Mutating a nanobody against toxin YoeB

The target is toxin YoeB from the Microgenomates group.

Target sequence: MITLVRSQRFENERKKFVKNSPQRAENLIKSLQRFVGNPRHPGLHIEKLQGSKIWTIRIDLGNRIFFLWINQTTALLIDIGQHDKYRQY

Starting nanobody, numbered sequentially along the chain: DVQLVESGGGLVQPGGSLRLSCAASGRTSDIFLMGWFRQAPGKEREFIGAIDLDLGLKYYAVSEKGRFTISRDNSKNTLYLQMNSLRPEDTAVYYCAASRQSGRANPEEFYEYWGQGTLVTVSS

Co-folded model of the target and the binder:
Amino acid sequence: MITLVRSQRFENERKKFVKNSPQRAENLIKSLQRFVGNPRHPGLHIEKLQGSKIWTIRIDLGNRIFFLWINQTTALLIDIGQHDKYRQY
Amino acid sequence: DVQLVESGGGLVQPGGSLRLSCAASGRTSDIFLMGWFRQAPGKEREFIGAIDLDLGLKYYAVSEKGRFTISRDNSKNTLYLQMNSLRPEDTAVYYCAASRQSGRANPEEFYEYWGQGTLVTVSS
């Protein structure tokens, strides 16, 4: 079981991401629920960014959750947005 | 300033089901996490599961293997624990707990508010 800590940046970006989009809200929660239950779930498409401690979880074709591992069972959610945000990390 | 009251405990036969309720009152608007723990006689308090009230994310202890389900009333002030396929080993006092902190669902030290517990007895 994975537990989550949510940064202020993640919360701000989450609110923007789901604004006026029930489908994005549903997809985000589905991805997070899968991750909490099984971080090896193949539908998550979890990737570590090259040269970084940042990892991504796929929400949909263009959008990702960005996170750090705090320890073996706790993830810090740091950002959400389109795939090209990886350049900021 | 937050009160939690559990209910629904009692006697049940092995293989039976039981639904526990936890009513929250007082300053509930900034509670982010609610969970269930249990303590059998002579044992440490054990995490069962929790729900993130903001996102609706559910956390379950691995030991429960899908027998227990957490849900909440749309009023958002009542948490439920549905327990199925009960065994004598499930006999314990069941506690509802709440925290204003998000994220860490399983350490009991994250929970600031506790109910007094409800006894569940599964007779063999």

All structures and outcomes here come from computed predictions of the interface, not from measurements.

The first mutant, R104P in CDR3, is expected to be a stronger binder and becomes the parent sequence. The starting nanobody cannot be placed reliably on the target, whereas this one can, with Pro104 lightly touching the target's Thr3, Leu4, Val5 and Thr74. Proline may help by stiffening the loop, or by removing a long, charged side chain from beside these strands.

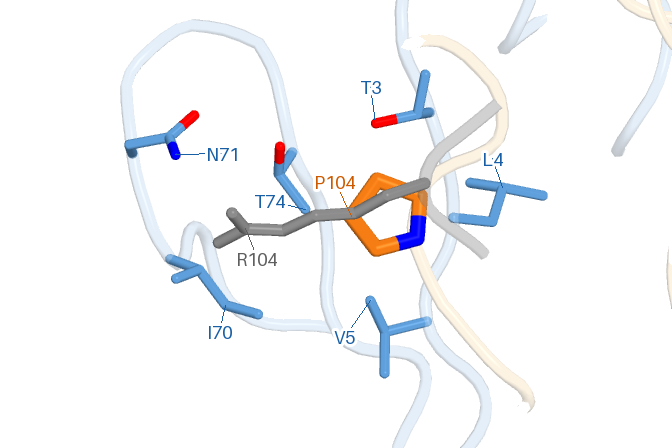
R104P near target Thr3, Leu4, Val5 and Thr74, with the old side chain gray, the new one orange and target residues blue. Dashes in these pictures mark polar contacts in a single prediction; a bond that most other predictions lack is treated as absent in the text.

With F32Y/L55E, predicted binding is far weaker. In the parent sequence, Phe32 in CDR1 packs against target Arg6, and Leu55 in CDR2 against Arg6 and Arg14. The mutant has no reliable binding mode. Glutamate might seem a good partner for arginines, but leucine probably suits their nonpolar stems better, although the tyrosine could also be responsible.

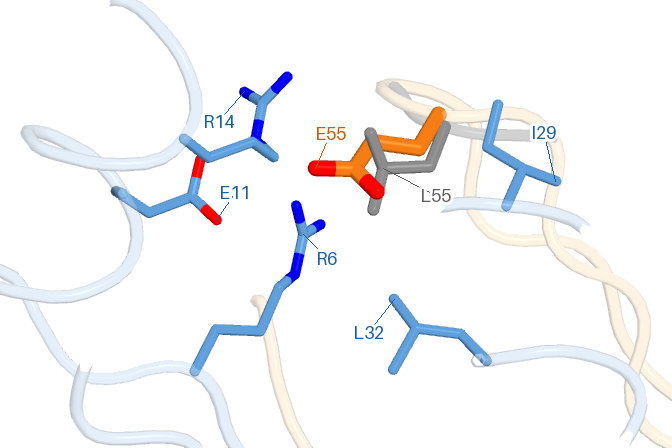
L55E laid onto the earlier design's pose, near target Arg6, Glu11 and Arg14.

K58L/F110H gives stronger predicted binding, and both mutations are kept. Binder residue 58 hydrogen bonds to target Gln33 through its backbone before and after, while residue 110 has no lasting target contact in either form. Elsewhere, binder Ala105 gains a backbone hydrogen bond to target Thr3. The benefit may be indirect, and neither mutation can take the credit alone.

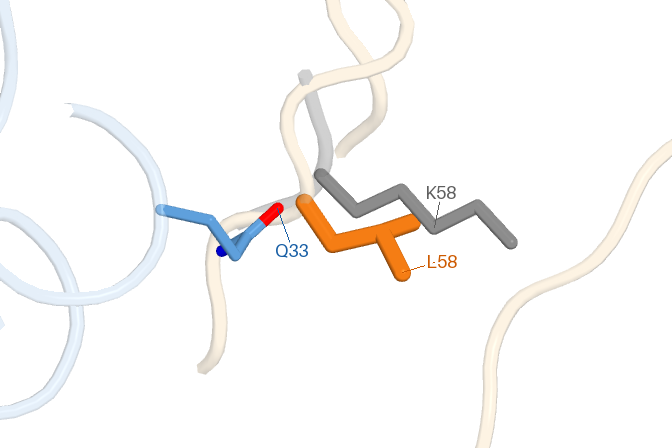
K58L beside target Gln33.

A105V is expected to be a weaker binder and is dropped. Valine in this CDR3 position rests against target Met1, but the backbone hydrogen bond that alanine makes to Thr3 disappears. The branched side chain may keep the loop from lying close to the target strand.

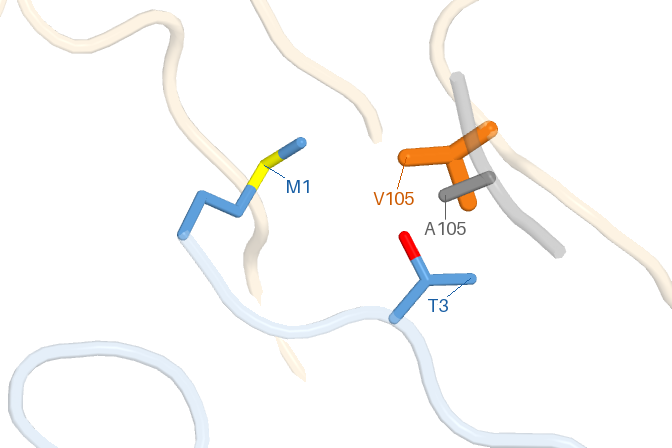
A105V with target Met1 and Thr3.

S102E leaves predicted binding essentially unchanged, so the parent sequence keeps serine. Ser102 in CDR3 only grazes target Arg6, whereas glutamate packs against it and hydrogen bonds to its backbone. The cost of immobilizing and partly desolvating a flexible, charged side chain may cancel those gains.

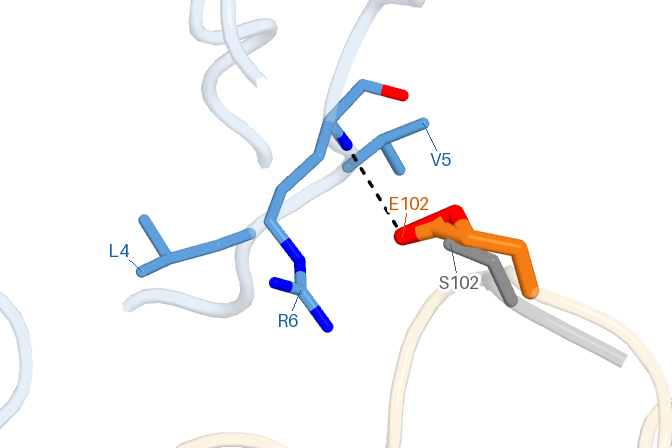
S102E with target Leu4, Val5 and Arg6.

For G103F, predicted binding is much weaker. Gly103 in CDR3 makes slight contact with target Leu4 and Val5, and with phenylalanine there the nanobody no longer docks convincingly. There may be too little room for a large side chain, or the loop may need a backbone conformation that favors glycine.

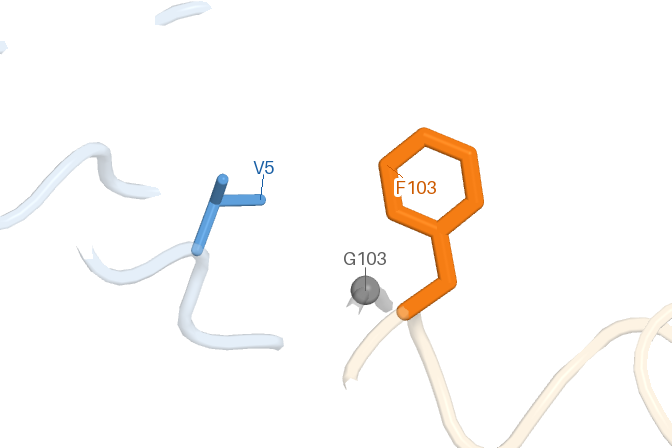
G103F beside target Val5.

The L57I/P107I mutant is expected to be a stronger binder and becomes the parent sequence. Leu57 in CDR2 packs against Leu32 and Gln33 on a target helix, and isoleucine keeps both while reaching Ile29 too. Residue 107 in CDR3 has no persistent target contact either way, and binder Ala105 loses its hydrogen bond to Thr3. A better hydrophobic fit on the helix is plausible, but an effect of P107I on loop shape cannot be excluded.

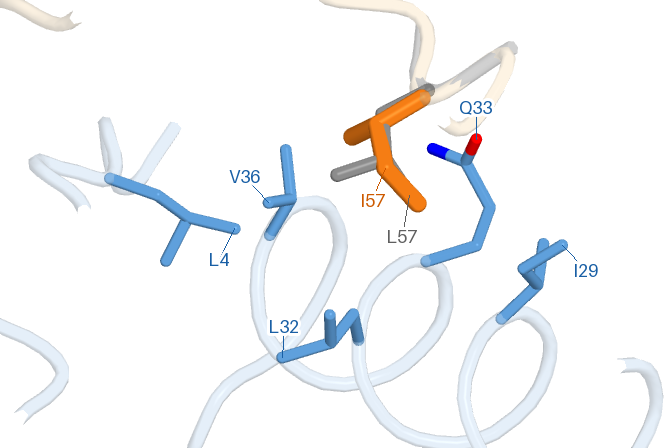
L57I with target Ile29, Leu32 and Gln33.

On this parent sequence, S102E makes predicted binding weaker. Ser102 now hydrogen bonds to the backbone of target Arg6 by itself. Glutamate keeps that bond and adds packing and a salt bridge with Arg6, so the contacts do not explain the loss. Possibly it carries the same cost as before while no longer supplying a new backbone bond.

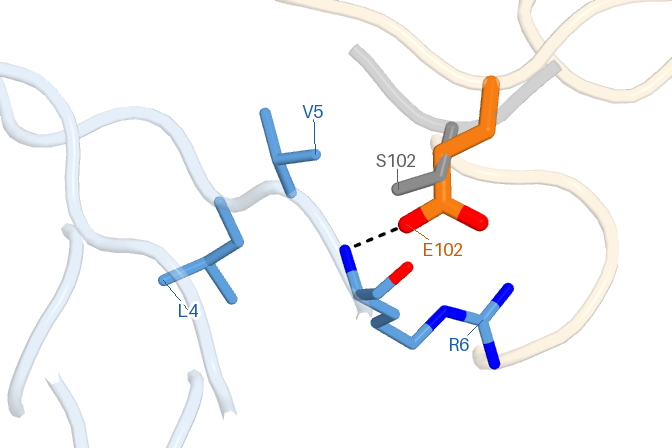
S102E near target Leu4, Val5 and Arg6.

E109R is expected to bind about as well as the parent sequence and is not kept. Neither side chain holds a contact with the target, which probably explains why this CDR3 position tolerates a charge reversal.

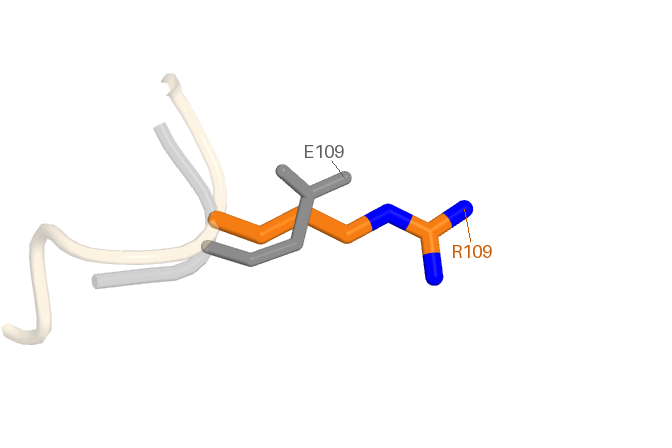
E109R, with no target residue close enough to draw.

Predicted binding is far weaker for S102Q/A105Y. Gln102 retains the bond to the target's Arg6 backbone and packs against Val5 and Arg6. Tyr105 packs against Thr3, which alanine only brushes, and hydrogen bonds to the Met1 backbone, while binder Ile57 gains Leu4 and Val36. However, binder Phe47 and Asn106 lose their packing with Met1, and Tyr59 loses Thr3. The larger side chains seem to make their contacts at the expense of the existing fit around the target's N-terminus.

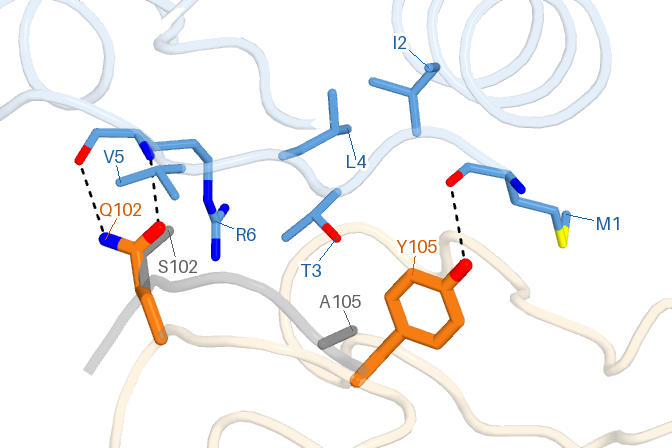
S102Q/A105Y along target Met1 through Arg6.

G103L/A105V is expected to be a much weaker binder. Leu103 skims target Leu4 and loses glycine's light contact with Val5. Val105 just reaches Met1 as well as Thr3, and binder Pro104 settles against Val5. The added bulk yields little packing and may distort the loop, consistent with the earlier single mutations at both positions.

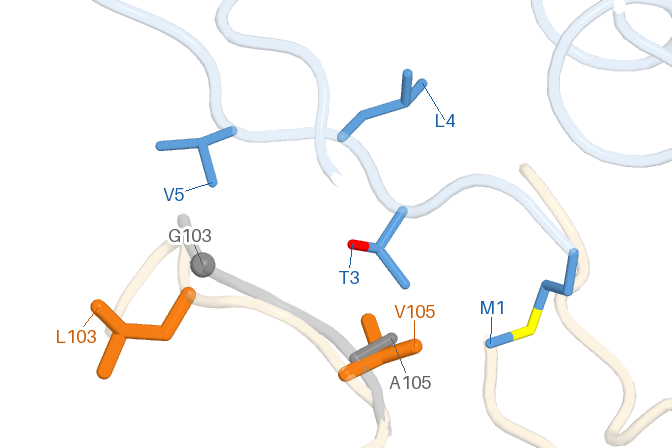
G103L/A105V with target Met1, Thr3, Leu4 and Val5.

D54Q/G103L gives weaker predicted binding. Asp54 in CDR2 forms salt bridges with target Arg6 and Arg14, although it lies near the like-charged Glu11. Glutamine removes that repulsion but gives up both bridges, only grazing Arg6 and Glu11. Leu103 touches Leu4 and Val5 lightly, as glycine does, and binder Pro104 gains packing with Val5. Lost charge pairing is a likely cause, but so is the loss of glycine.

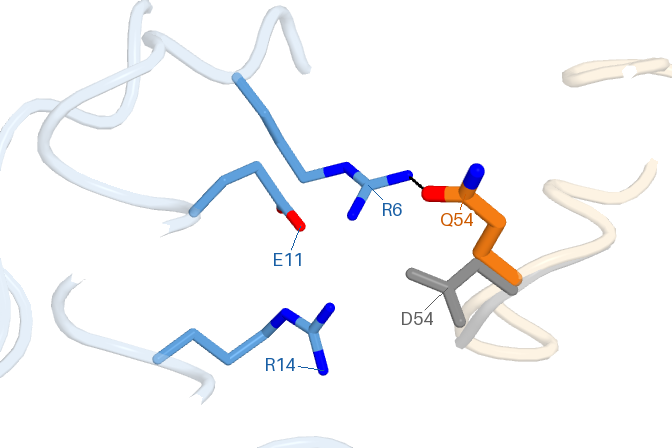
D54Q among target Arg6, Glu11 and Arg14.

With L58K/P104T, the nanobody is expected to be a far weaker binder. The restored Lys58 keeps the backbone bond to target Gln33. Thr104 packs against Thr3, replacing proline's glancing contacts with Thr3, Val5 and Thr74. These small shifts hardly explain so large a drop, which could reflect a looser CDR3, an indirect role for Leu58, or both.

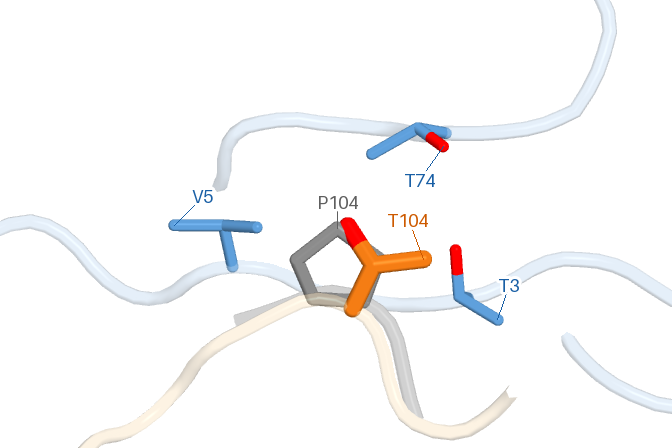
P104T with target Thr3, Val5 and Thr74.

D30S/A105V makes predicted binding much weaker. Residue 30 in CDR1 has no stable target contact as aspartate or serine, while Val105 turns alanine's light touch on Thr3 into packing with Met1 and Thr3. Valine is suspect given its earlier result alone, though D30S may contribute. This parent sequence already lacks the Ala105 hydrogen bond, so losing that bond cannot be the general explanation.

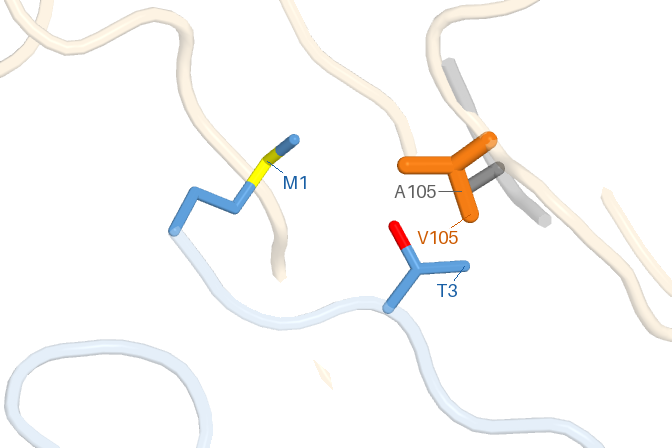
A105V beside target Met1 and Thr3.

The S99A/N106P mutant is expected to be a weaker binder. Residue 99 does not engage the target steadily in either form. Asn106 lies against target Met1, and proline keeps that contact and adds Thr3. The contacts offer no reason for the loss, though either mutation might disturb the shape of CDR3.

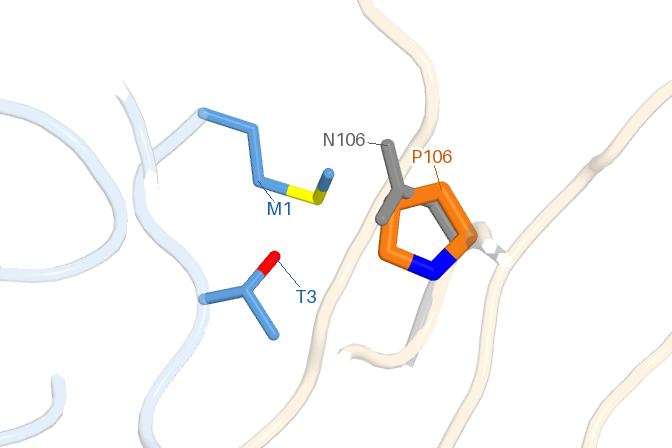
N106P with target Met1 and Thr3.

For G56P/Y59M, both in CDR2, predicted binding is weaker. Pro56 adds a faint contact with target Ile29 to the one glycine has with Gln33. Tyr59 spans target Met1, Thr3, Leu4 and Val36, whereas methionine covers only Thr3 and Val36. Binder Leu55, Ile57 and Val62 gain packing with Leu32, Leu4 and Met1, respectively, but Asp54 loses its salt bridge to Arg14. The new packing apparently fails to replace the broad aromatic surface and the charge pair.

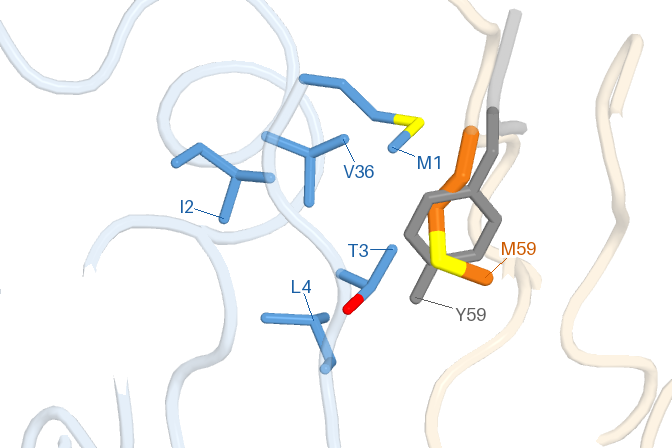
Y59M with target Met1, Thr3, Leu4 and Val36.

A105V/H110N is expected to be a much weaker binder. Val105 again presses against target Met1 and Thr3, where alanine only skims Thr3, and residue 110 still has no lasting target contact. Binder Ser102 loses its hydrogen bond to the Arg6 backbone, suggesting that one or both mutations shift CDR3.

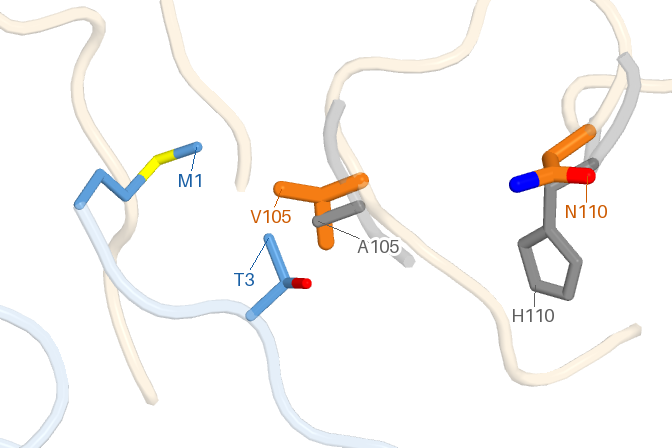
A105V/H110N, with target Met1 and Thr3 drawn.

The best design carries L57I/K58L/R104P/P107I/F110H. It has a confidently modelled interface and is expected to be a far stronger binder than the starting nanobody.

Final sequence: DVQLVESGGGLVQPGGSLRLSCAASGRTSDIFLMGWFRQAPGKEREFIGAIDLDLGILYYAVSEKGRFTISRDNSKNTLYLQMNSLRPEDTAVYYCAASRQSGPANIEEHYEYWGQGTLVTVSS

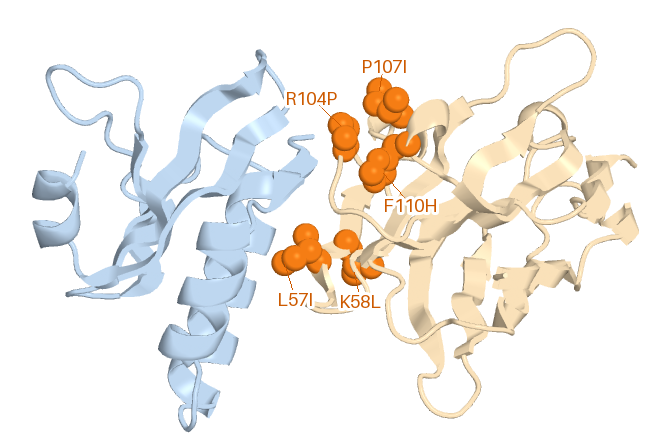
The final complex, with the target pale blue, the binder pale orange and side chains that differ from the start as orange spheres.

Against this target, the predictions favor a CDR2 that combines acidic and hydrophobic side chains. Binder Asp52 pairs with target Arg6, Asp54 pairs with Arg6 and Arg14, and Leu55 packs against both arginines. Ile57 fits the target helix at Ile29, Leu32 and Gln33, while the backbone of Leu58 bonds to Gln33. Aromatic Tyr59 covers target Met1, Thr3, Leu4 and Val36, and the binder's framework Phe47 and CDR3 Asn106 also rest against Met1.

Along the target's first strand, the predictions favor a compact CDR3, with Ser102 bonding to the Arg6 backbone, followed by Gly103, Pro104 and Ala105. Ile107 and His110 come with favorable pairs of mutations, but their own contributions are unknown. The changes to avoid are added bulk at binder positions 102, 103 and 105 and, on the less direct evidence of double mutants, replacement of Asp54, Leu55, Tyr59 or Pro104. Extra contacts from a larger side chain often accompany weaker predicted binding here, so check what each mutation costs the rest of the interface.